The target is 16S rRNA (guanine(966)-N(2))-methyltransferase RsmD from unclassified Candidatus Omnitrophota.

Target sequence, possibly a single domain: MRILSGELKGRNILSLQGIRPVSERVRKSCFDILGSQVKDKKILDLFAGSGSLGFEAISRGGRECVFIDSQRRVLSVVEKNISCLGLELKTRAYLKDSFQAVKDFSMAKASFDLVFLDPPYYRGMLTKSLQQLGEYDIVSPSGYLVAFCYQKDPFVDEIGGFSLLVNKNYGQTLLLIYRKD

Starting nanobody binder, numbered sequentially along the chain: QVQLQESGGGLVQAGGSLRLSCAASGNLSILLVVGWYRQAPGKERELVASINDRGITDYADSVKGRFTISRDNAKNTVYLQMNSLKPEDTAVYYCAARGKEGKVLNPYDYYNSVYWGQGTQVTVSS

Predicted starting complex, target first:
């Protein structure tokens, strides 16, 4: 799969069999909607997978990205992509449970402007993530949460101090964008 | 431990050139990446350029086409060639490196996970 726009446009991203990244169509639409909100932002890619969301954000002018995934095989692919793209000083990849990572960031007083949430399609995983991000204040004022979930997953307009701005359905995938109040 | 020593800073007129050097006191083979940051008064430290152990480079938009990063493994030294300098390039320039070892106090603290040089002043006059 490839980076769609920005400094790294056309560069290839390695993926791992058995991991389903956000499709090119959905990724393009997401970043078209975000527009300039990506530029010079601190990015957190929770549930990183291949890292396609975080790498696209960096390519479009994001300042830095932290990638989190709990699976060693998955994170090794992210680390290889970082090396092949030359992004070692703009990115970090950490093998960590995503819920524990949020707690660790909160204790370290870390702050992120843009957080991607593409969890495995398990019942309640999105809601749990949003509640935790509301409790463990790691999102900058006026920061954004960009969530991907199954089209039939329940969601709410307001949760954890975040308000829904975008709800877009692509068939199997639902894109939700929240802003921190 | 890796120690980084910058040199080559100074005063230069706009349109001029400078070459910064970053000498590492350790074996460069244990470093994943070496790069240059700069910090202007009242601003946050920003990444200018980096080169990894595979020779792949990355540049800030503001310096593309004007600055070139390179490494000389025989001398354990990384260079930043800065051409067509502008007054807005005025800053303290810091050499930075990240090792392959995960010896960081806070693995999520981006800036604390790197070795830093002490900085060299670059001043570009009109």
């Amino acid at each position: 799969m490839r980076i769609l726009s920005g400094e790294l446009k056309g560069r290839n991203i390695l993926s791992l069999q058995g991991i389903r990244p956000v499709s090119e169509r959905v990724r393009k639409s997401c970043f078209d909607i975000l527009g300039s909100q990506v530029k010079d932002k601190k990015i957190l890619d929770l549930f990183a997978g291949s890292g396609s969301l975080g790498f696209e954000a960096i390519s479009r002018g994001g300042r830095e990205c932290v990638f989190i995934d709990s699976q060693r095989r998955v994170l090794s692919v992210v680390e290889k992509n970082i090396s092949c793209l030359g992004l070692e000083l703009k990115t970090r990849a950490y093998l960590k449970d995503s819920f524990q990572a949020v707690k660790d960031f909160s204790m370290a007083k870390a702050s992120f402007d843009l957080v991607f949430l593409d969890p495995p399609y398990y019942r309640g995983m999105l809601t749990k993530s949003l509640q935790q991000l509301g409790e463990y204040d790691i999102v900058s004022p006026s920061g954004y949460l960009v969530a991907f979930c199954y089209q039939k997953d329940p969601f709410v307009d307001e949760i954890g101090g975040f308000s829904l701005l975008v709800n877009k359905n692509y068939g199997q995938t639902l894109l939700l964008i929240y802003r921190k109040d | 431990q890796v120690q980084l020593q910058e040199s080559g800073g100074g005063l230069v007129q706009a349109g001029g050139s400078l070459r910064l050097s970053c000498a590492a006191s350790g074996n460069l083979s244990i470093l994943l990446v070496v790069g240059w940051y700069r910090q202007a008064p009242g601003k946050e430290r920003e990444l200018v350029a980096s080169i990894n152990d595979r020779g792949i480079t990355d540049y800030a938009d503001s310096v593309k086409g004007r600055f070139t990063i390179s490494r000389d493994n025989a001398k354990n030294t990384v260079y930043l060639q800065m051409n067509s300098l502008k007054p807005e390039d005025t800053a303290v320039y810091y050499c930075a490196a990240r090792g392959k070892e995960g010896k960081v106090l806070n693995p999520y603290d981006y800036y604390n996970s790197v070795y830093w040089g002490q900085g060299t002043q670059v001043t570009v006059s009109s």

All structures and binding outcomes here are inferred by computation rather than measured.

## Design 1

Q: Would a binder with asparagine 52 to serine be preferred over the reference, at this point the starting nanobody, for engaging the target?

A: No, the reference is predicted to bind far better. Its Asn52, in CDR2, hydrogen-bonds to the target's Ser83 backbone and to Glu88, against which it also packs. Serine may be too short to bridge these partners, although the variant yields no reliable bound structure in which to check.

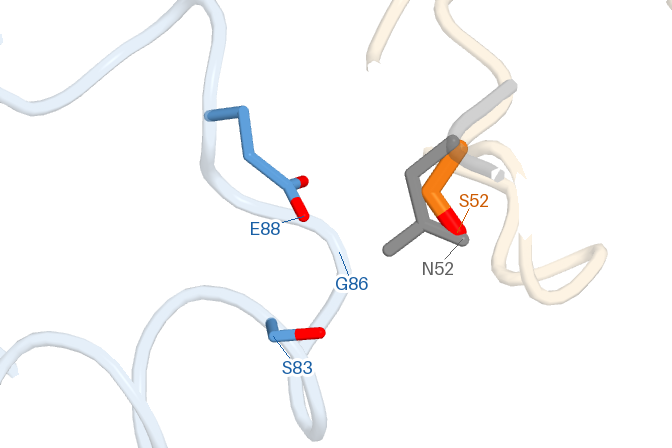
Asparagine 52 to serine is overlaid on the reference pose, with the old side chain gray, the new one orange and target Ser83, Gly86 and Glu88 blue. Dashes in these pictures mark polar contacts in a single prediction; the text goes by what most predictions agree on, which may be fewer bonds.

## Design 2

Q: What is the predicted binding outcome of serine 50 to glycine together with aspartate 109 to glutamate?

A: A large reduction. In the reference, CDR2's Ser50 rests against target Leu89, while CDR3's Asp109 has no lasting contact. The variant cannot be placed on the target with confidence. Glycine removes a side chain and may loosen the backbone, but the effects of the two mutations cannot be separated.

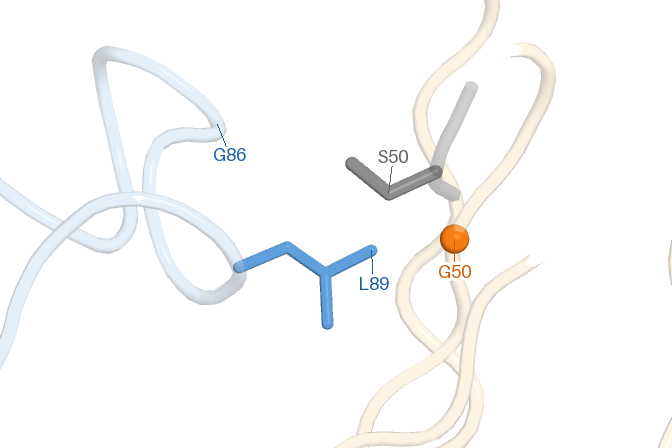
Serine 50 to glycine is shown with target Gly86 and Leu89.

## Design 3

Q: Is a variant with isoleucine 56 to valine and tyrosine 110 to phenylalanine a stronger or weaker binder than the reference?

A: Stronger, by prediction, so it becomes the reference. In CDR2, Val56 keeps isoleucine's contact with target Gly86 but gives up Cys84. In CDR3, Tyr110 lies against target Glu64, Leu89 and Arg92 and hydrogen-bonds to the Leu89 backbone, whereas Phe110 lies along Lys90, Thr91 and Arg92. Losing the hydroxyl may let the ring settle more comfortably, though either mutation could supply the gain.

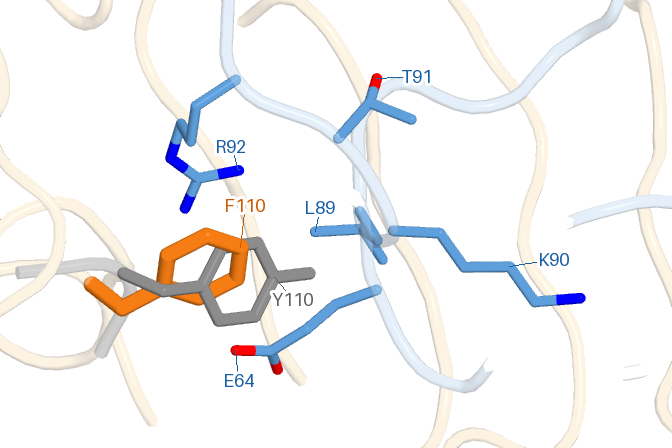
Tyrosine 110 to phenylalanine is shown with target Glu64 and Leu89 through Arg92.

## Design 4

Q: What happens to binding of the target when the binder carries valine 56 to alanine?

A: Binding is predicted to deteriorate, so valine stays. The binder's Val56 packs against target Gly86, while alanine only grazes Ser83, Cys84 and Gly86. Since glycine offers no side chain, the binder probably has to supply the bulk that closes this gap.

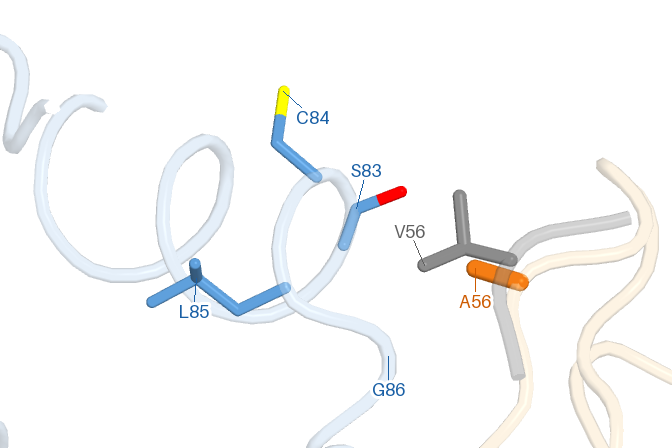
Valine 56 to alanine is shown with target Ser83 through Gly86.

## Design 5

Q: Does aspartate 58 to asparagine, combined with leucine 105 to phenylalanine, improve binding to the target?

A: Yes, predicted binding improves, and both mutations carry forward. In CDR2, Asp58 forms a salt bridge with target Lys90 but sits near the similarly charged Glu7. Neutral Asn58, whose amide can donate hydrogen bonds, instead bonds to target Arg11 and the backbone of Leu85 and Gly86. In CDR3, Leu105 has no stable contact, whereas the broader phenylalanine reaches the target's Tyr94, Lys96, Ala101, Asp104 and Phe105. Relief of repulsion and new aromatic packing may both contribute.

Elsewhere, binder Pro107 meets target Ala108, binder Asp61 gains a backbone hydrogen bond with target Glu7, and binder Asp53 approaches the like charge of target Glu88. The binder's Ser50 loses its packing against target Leu89, and its Lys64 loses a salt bridge to target Glu7.

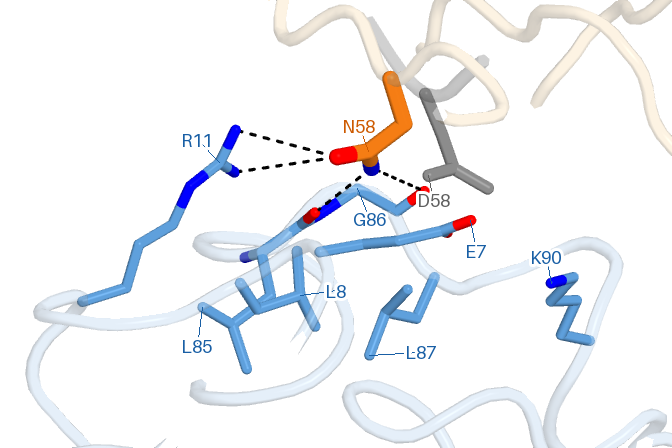
Aspartate 58 to asparagine is shown with target residues including Glu7, Arg11, Leu85, Gly86 and Lys90.

## Design 6

Q: Would the valine 33 to alanine variant be preferred over the reference for engaging the target?

A: Yes, it is predicted to bind better and becomes the reference. This CDR1 position packs against target Glu88 and Leu89 with either side chain, so the contacts do not explain the gain. Alanine may simply fit a tight space more easily.

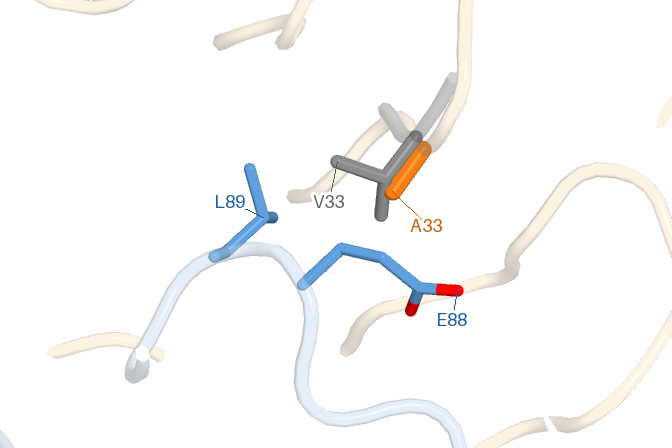
Valine 33 to alanine is shown with target Glu88 and Leu89.

## Design 7

Q: What is the predicted binding outcome of serine 50 to tryptophan plus asparagine 58 to tyrosine?

A: A large reduction. The reference's Ser50 just brushes target Gly86 and Leu89, and its Asn58 hydrogen-bonds to the backbone of target Leu85 and Gly86. No dependable bound arrangement emerges for the variant. Two large rings may crowd this target loop while sacrificing the amide's bonds.

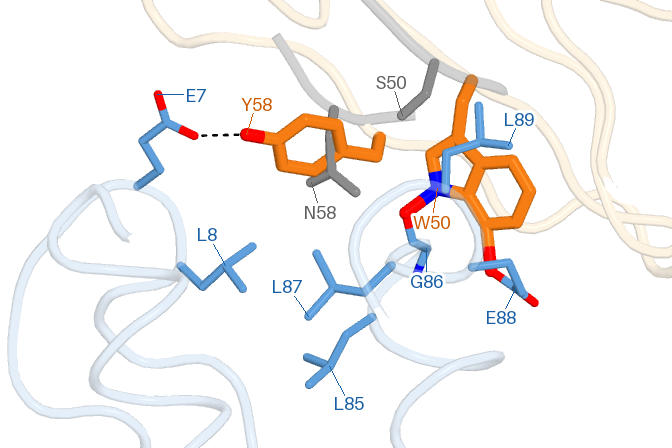
Serine 50 to tryptophan and asparagine 58 to tyrosine are shown with target Glu7, Leu8 and Leu85 through Leu89.

## Design 8

Q: Is a variant with asparagine 52 to tyrosine and phenylalanine 110 to glutamate a stronger or weaker binder than the reference?

A: Far weaker, by prediction. In the reference, Asn52 bonds to target Ser83 and Glu88, and Phe110 lies against target Glu64, Val66, Lys90, Thr91 and Arg92. The variant's placement is uncertain, and either mutation could be responsible. Tyrosine is unlikely to reproduce asparagine's compact bonding geometry, and glutamate would bring a negative charge to a partly nonpolar patch beside Glu64.

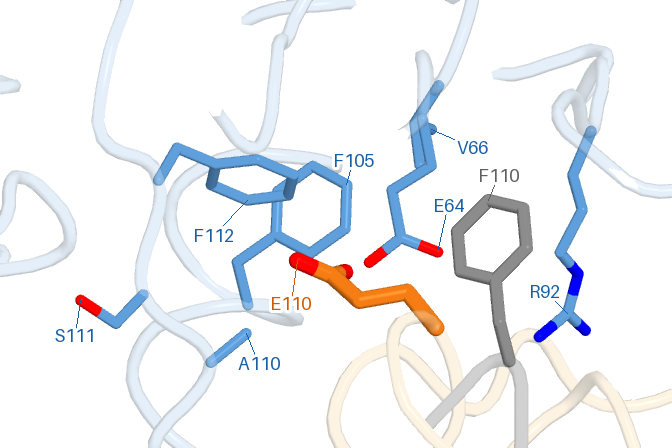
Phenylalanine 110 to glutamate is shown with target residues including Glu64, Val66 and Arg92.

## Design 9

Q: What happens to binding of the target when the binder carries arginine 54 to asparagine?

A: Binding is expected to stay level, and the reference is kept. Both side chains hydrogen-bond from CDR2 to target Ser83, suggesting that this bond matters more than arginine's charge or length. Binder Phe105 also loses contact with target Asp104, at no evident cost.

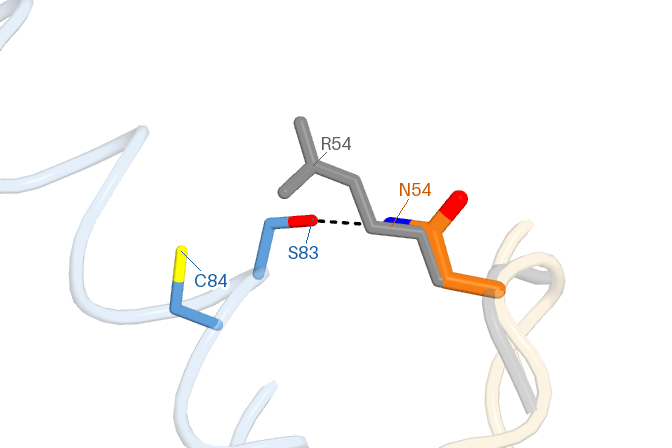
Arginine 54 to asparagine is shown with target Ser83 and Cys84.

## Design 10

Q: Does serine 50 to arginine, combined with tyrosine 59 to glycine, improve binding to the target?

A: No, it makes predicted binding far worse. Unlike the lightly touching serine, Arg50 forms a salt bridge with target Glu7 and bonds to the Gly86 backbone. Binder Asp61 also escapes Glu7's like charge, and position 59 skims Glu7 as before. However, binder Asn58 loses its bonds to the target's Leu85 and Gly86 backbone. Arginine may displace that useful neighbor, or glycine may destabilize CDR2.

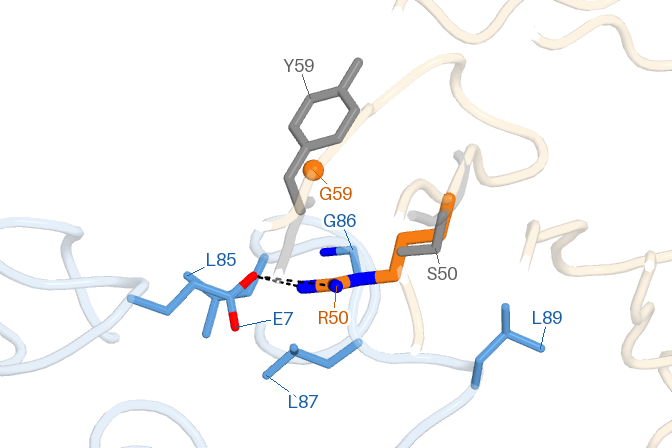
Serine 50 to arginine and tyrosine 59 to glycine are shown with target Glu7, Leu85, Gly86, Leu87 and Leu89.

## Design 11

Q: Would a variant with arginine 54 to tyrosine and asparagine 106 to phenylalanine be preferred over the reference for engaging the target?

A: No, the reference is predicted to bind better. Tyr54 only grazes target Ser83, losing the hydrogen bond. In CDR3, Asn106 hardly reaches target Tyr94, while Phe106 packs against Ile68, Tyr94, Lys96 and Phe105 of the target. The lost bond may outweigh this packing, or the added ring may itself strain the loop.

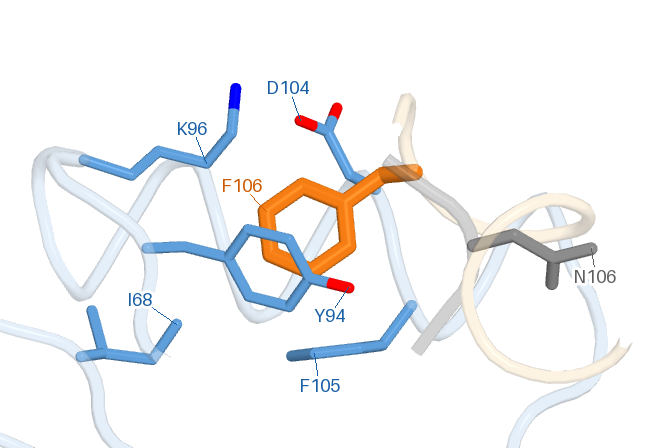
Asparagine 106 to phenylalanine is shown with target Ile68, Tyr94, Lys96, Asp104 and Phe105.

## Design 12

Q: What is the predicted binding outcome of valine 56 to methionine plus alanine 97 to serine?

A: A reduction. Met56 extends valine's contact with target Gly86 to Cys84 and Leu85, while CDR3's position 97 brushes target Leu89 either way. These contacts do not account for the loss. Immobilizing flexible methionine may carry a cost, as may a polar group at the base of CDR3.

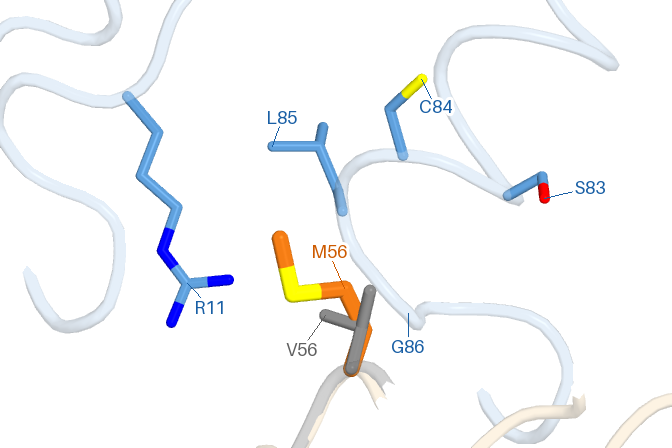
Valine 56 to methionine is shown with target Arg11 and Ser83 through Gly86.

## Design 13

Q: Is a variant with arginine 98 to asparagine and tyrosine 108 to tryptophan a stronger or weaker binder than the reference?

A: Weaker, by prediction. In CDR3, Arg98 bonds to the backbone of target Glu88 and Thr91 and packs against Glu88 and Arg92, despite sharing Arg92's charge. Asn98 keeps only the bond to Glu88. Tryptophan shifts position 108 from target Ala108 to Lys109 and Ala110, and binder Tyr37 gains a bond to the target's Leu89 backbone. Lost packing at 98 is a plausible cause, though tryptophan may contribute.

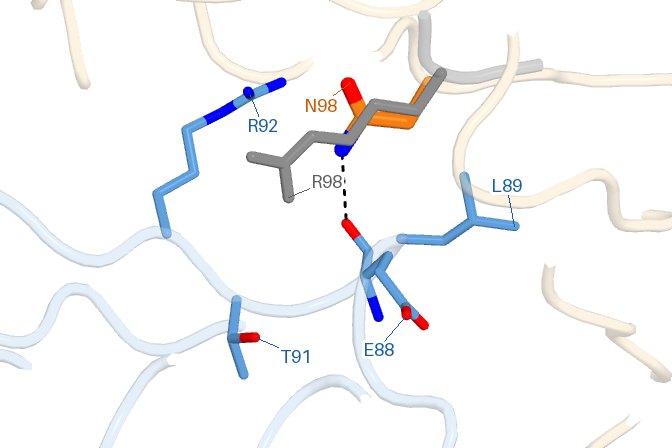
Arginine 98 to asparagine is shown with target Glu88, Leu89, Thr91 and Arg92.

## Design 14

Q: What happens to binding of the target when the binder carries tyrosine 59 to aspartate and arginine 98 to glycine?

A: Binding is predicted to deteriorate sharply. Gly98 loses arginine's bonds and packing and merely skims target Leu89, although binder Tyr37 again bonds to that residue's backbone. Asp59, like tyrosine, scarcely meets target Glu7. A gap at 98, a looser CDR3 or extra negative charge near Glu7 could each play a part.

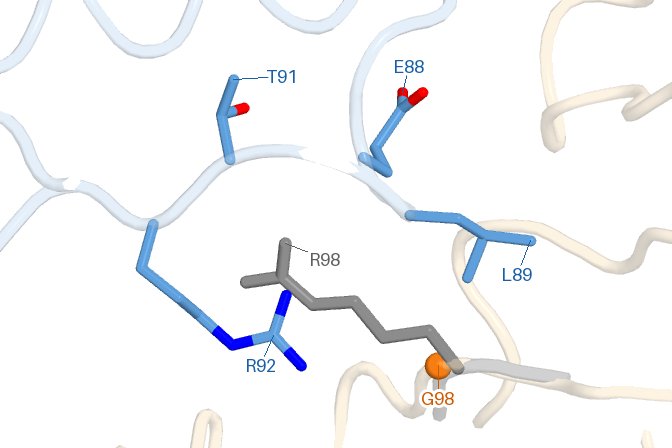
Arginine 98 to glycine is shown with target Glu88, Leu89, Thr91 and Arg92.

## Design 15

Q: Does arginine 54 to lysine, combined with arginine 98 to leucine, improve binding to the target?

A: No, it is predicted to be roughly neutral, so the reference stands. Lys54 preserves the hydrogen bond to target Ser83. Leu98 still packs against target Glu88 but gives up the backbone bonds, along with both packing and repulsion at Arg92. Binder Ala33 also loses target Leu89, and binder Ser113 its bond to target Arg92. Considered alongside asparagine and glycine, leucine suggests that bulk against Glu88 matters more at 98 than charge.

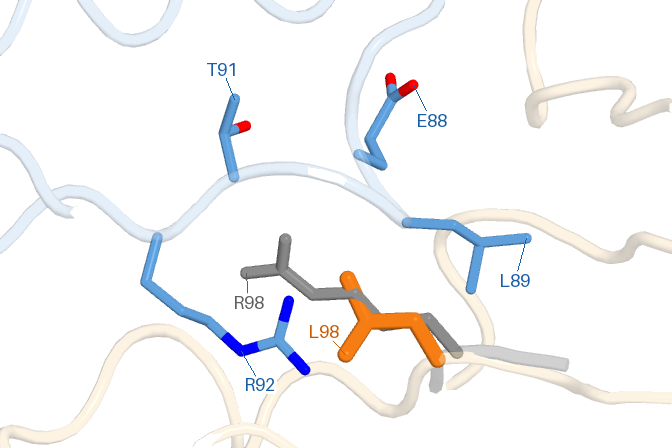
Arginine 98 to leucine is shown with target Glu88, Leu89, Thr91 and Arg92.

## What the predictions favor

Design 6 is the best overall, with far better predicted binding than the starting nanobody. It carries valine 33 to alanine, isoleucine 56 to valine, aspartate 58 to asparagine, leucine 105 to phenylalanine and tyrosine 110 to phenylalanine, and its interface is modelled with confidence.

Final sequence: QVQLQESGGGLVQAGGSLRLSCAASGNLSILLAVGWYRQAPGKERELVASINDRGVTNYADSVKGRFTISRDNAKNTVYLQMNSLKPEDTAVYYCAARGKEGKVFNPYDFYNSVYWGQGTQVTVSS

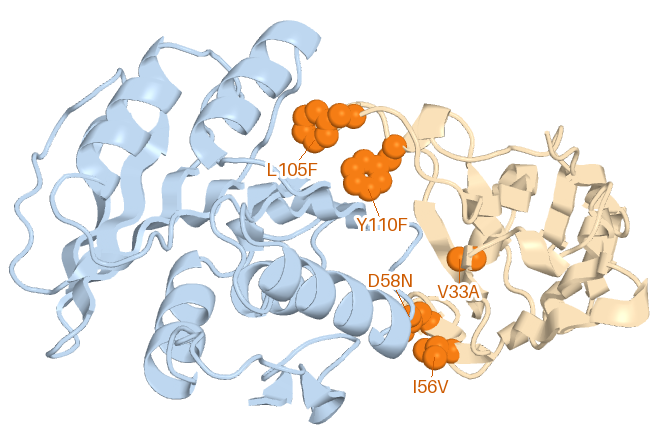
The final complex is shown with the target pale blue, the binder pale orange and the side chains that differ from the start as orange spheres.

Along the target's stretch from Ser83 to Leu89, the predictions favor a close fit with well-placed hydrogen bonds. On the binder, that means alanine at 33, valine at 56, asparagines at 52 and 58 to bond with the target backbone, and a polar side chain at 54 that reaches Ser83, whether arginine, asparagine or lysine. In CDR3, they favor enough bulk at 98 to pack against target Glu88, phenylalanine at 105 for the patch around target Tyr94, and phenylalanine at 110 along target Lys90 to Arg92. The evidence for 58 and these CDR3 positions comes only from paired mutations.

The predictions argue against replacing binder Asn52 or shrinking Val56. With less certainty about the cause, they also disfavor replacing Ser50 or Tyr59, placing glycine or asparagine at 98, or putting an acidic side chain at 110. Larger side chains that add contacts can still accompany weaker predicted binding, so preserving the existing fit comes first.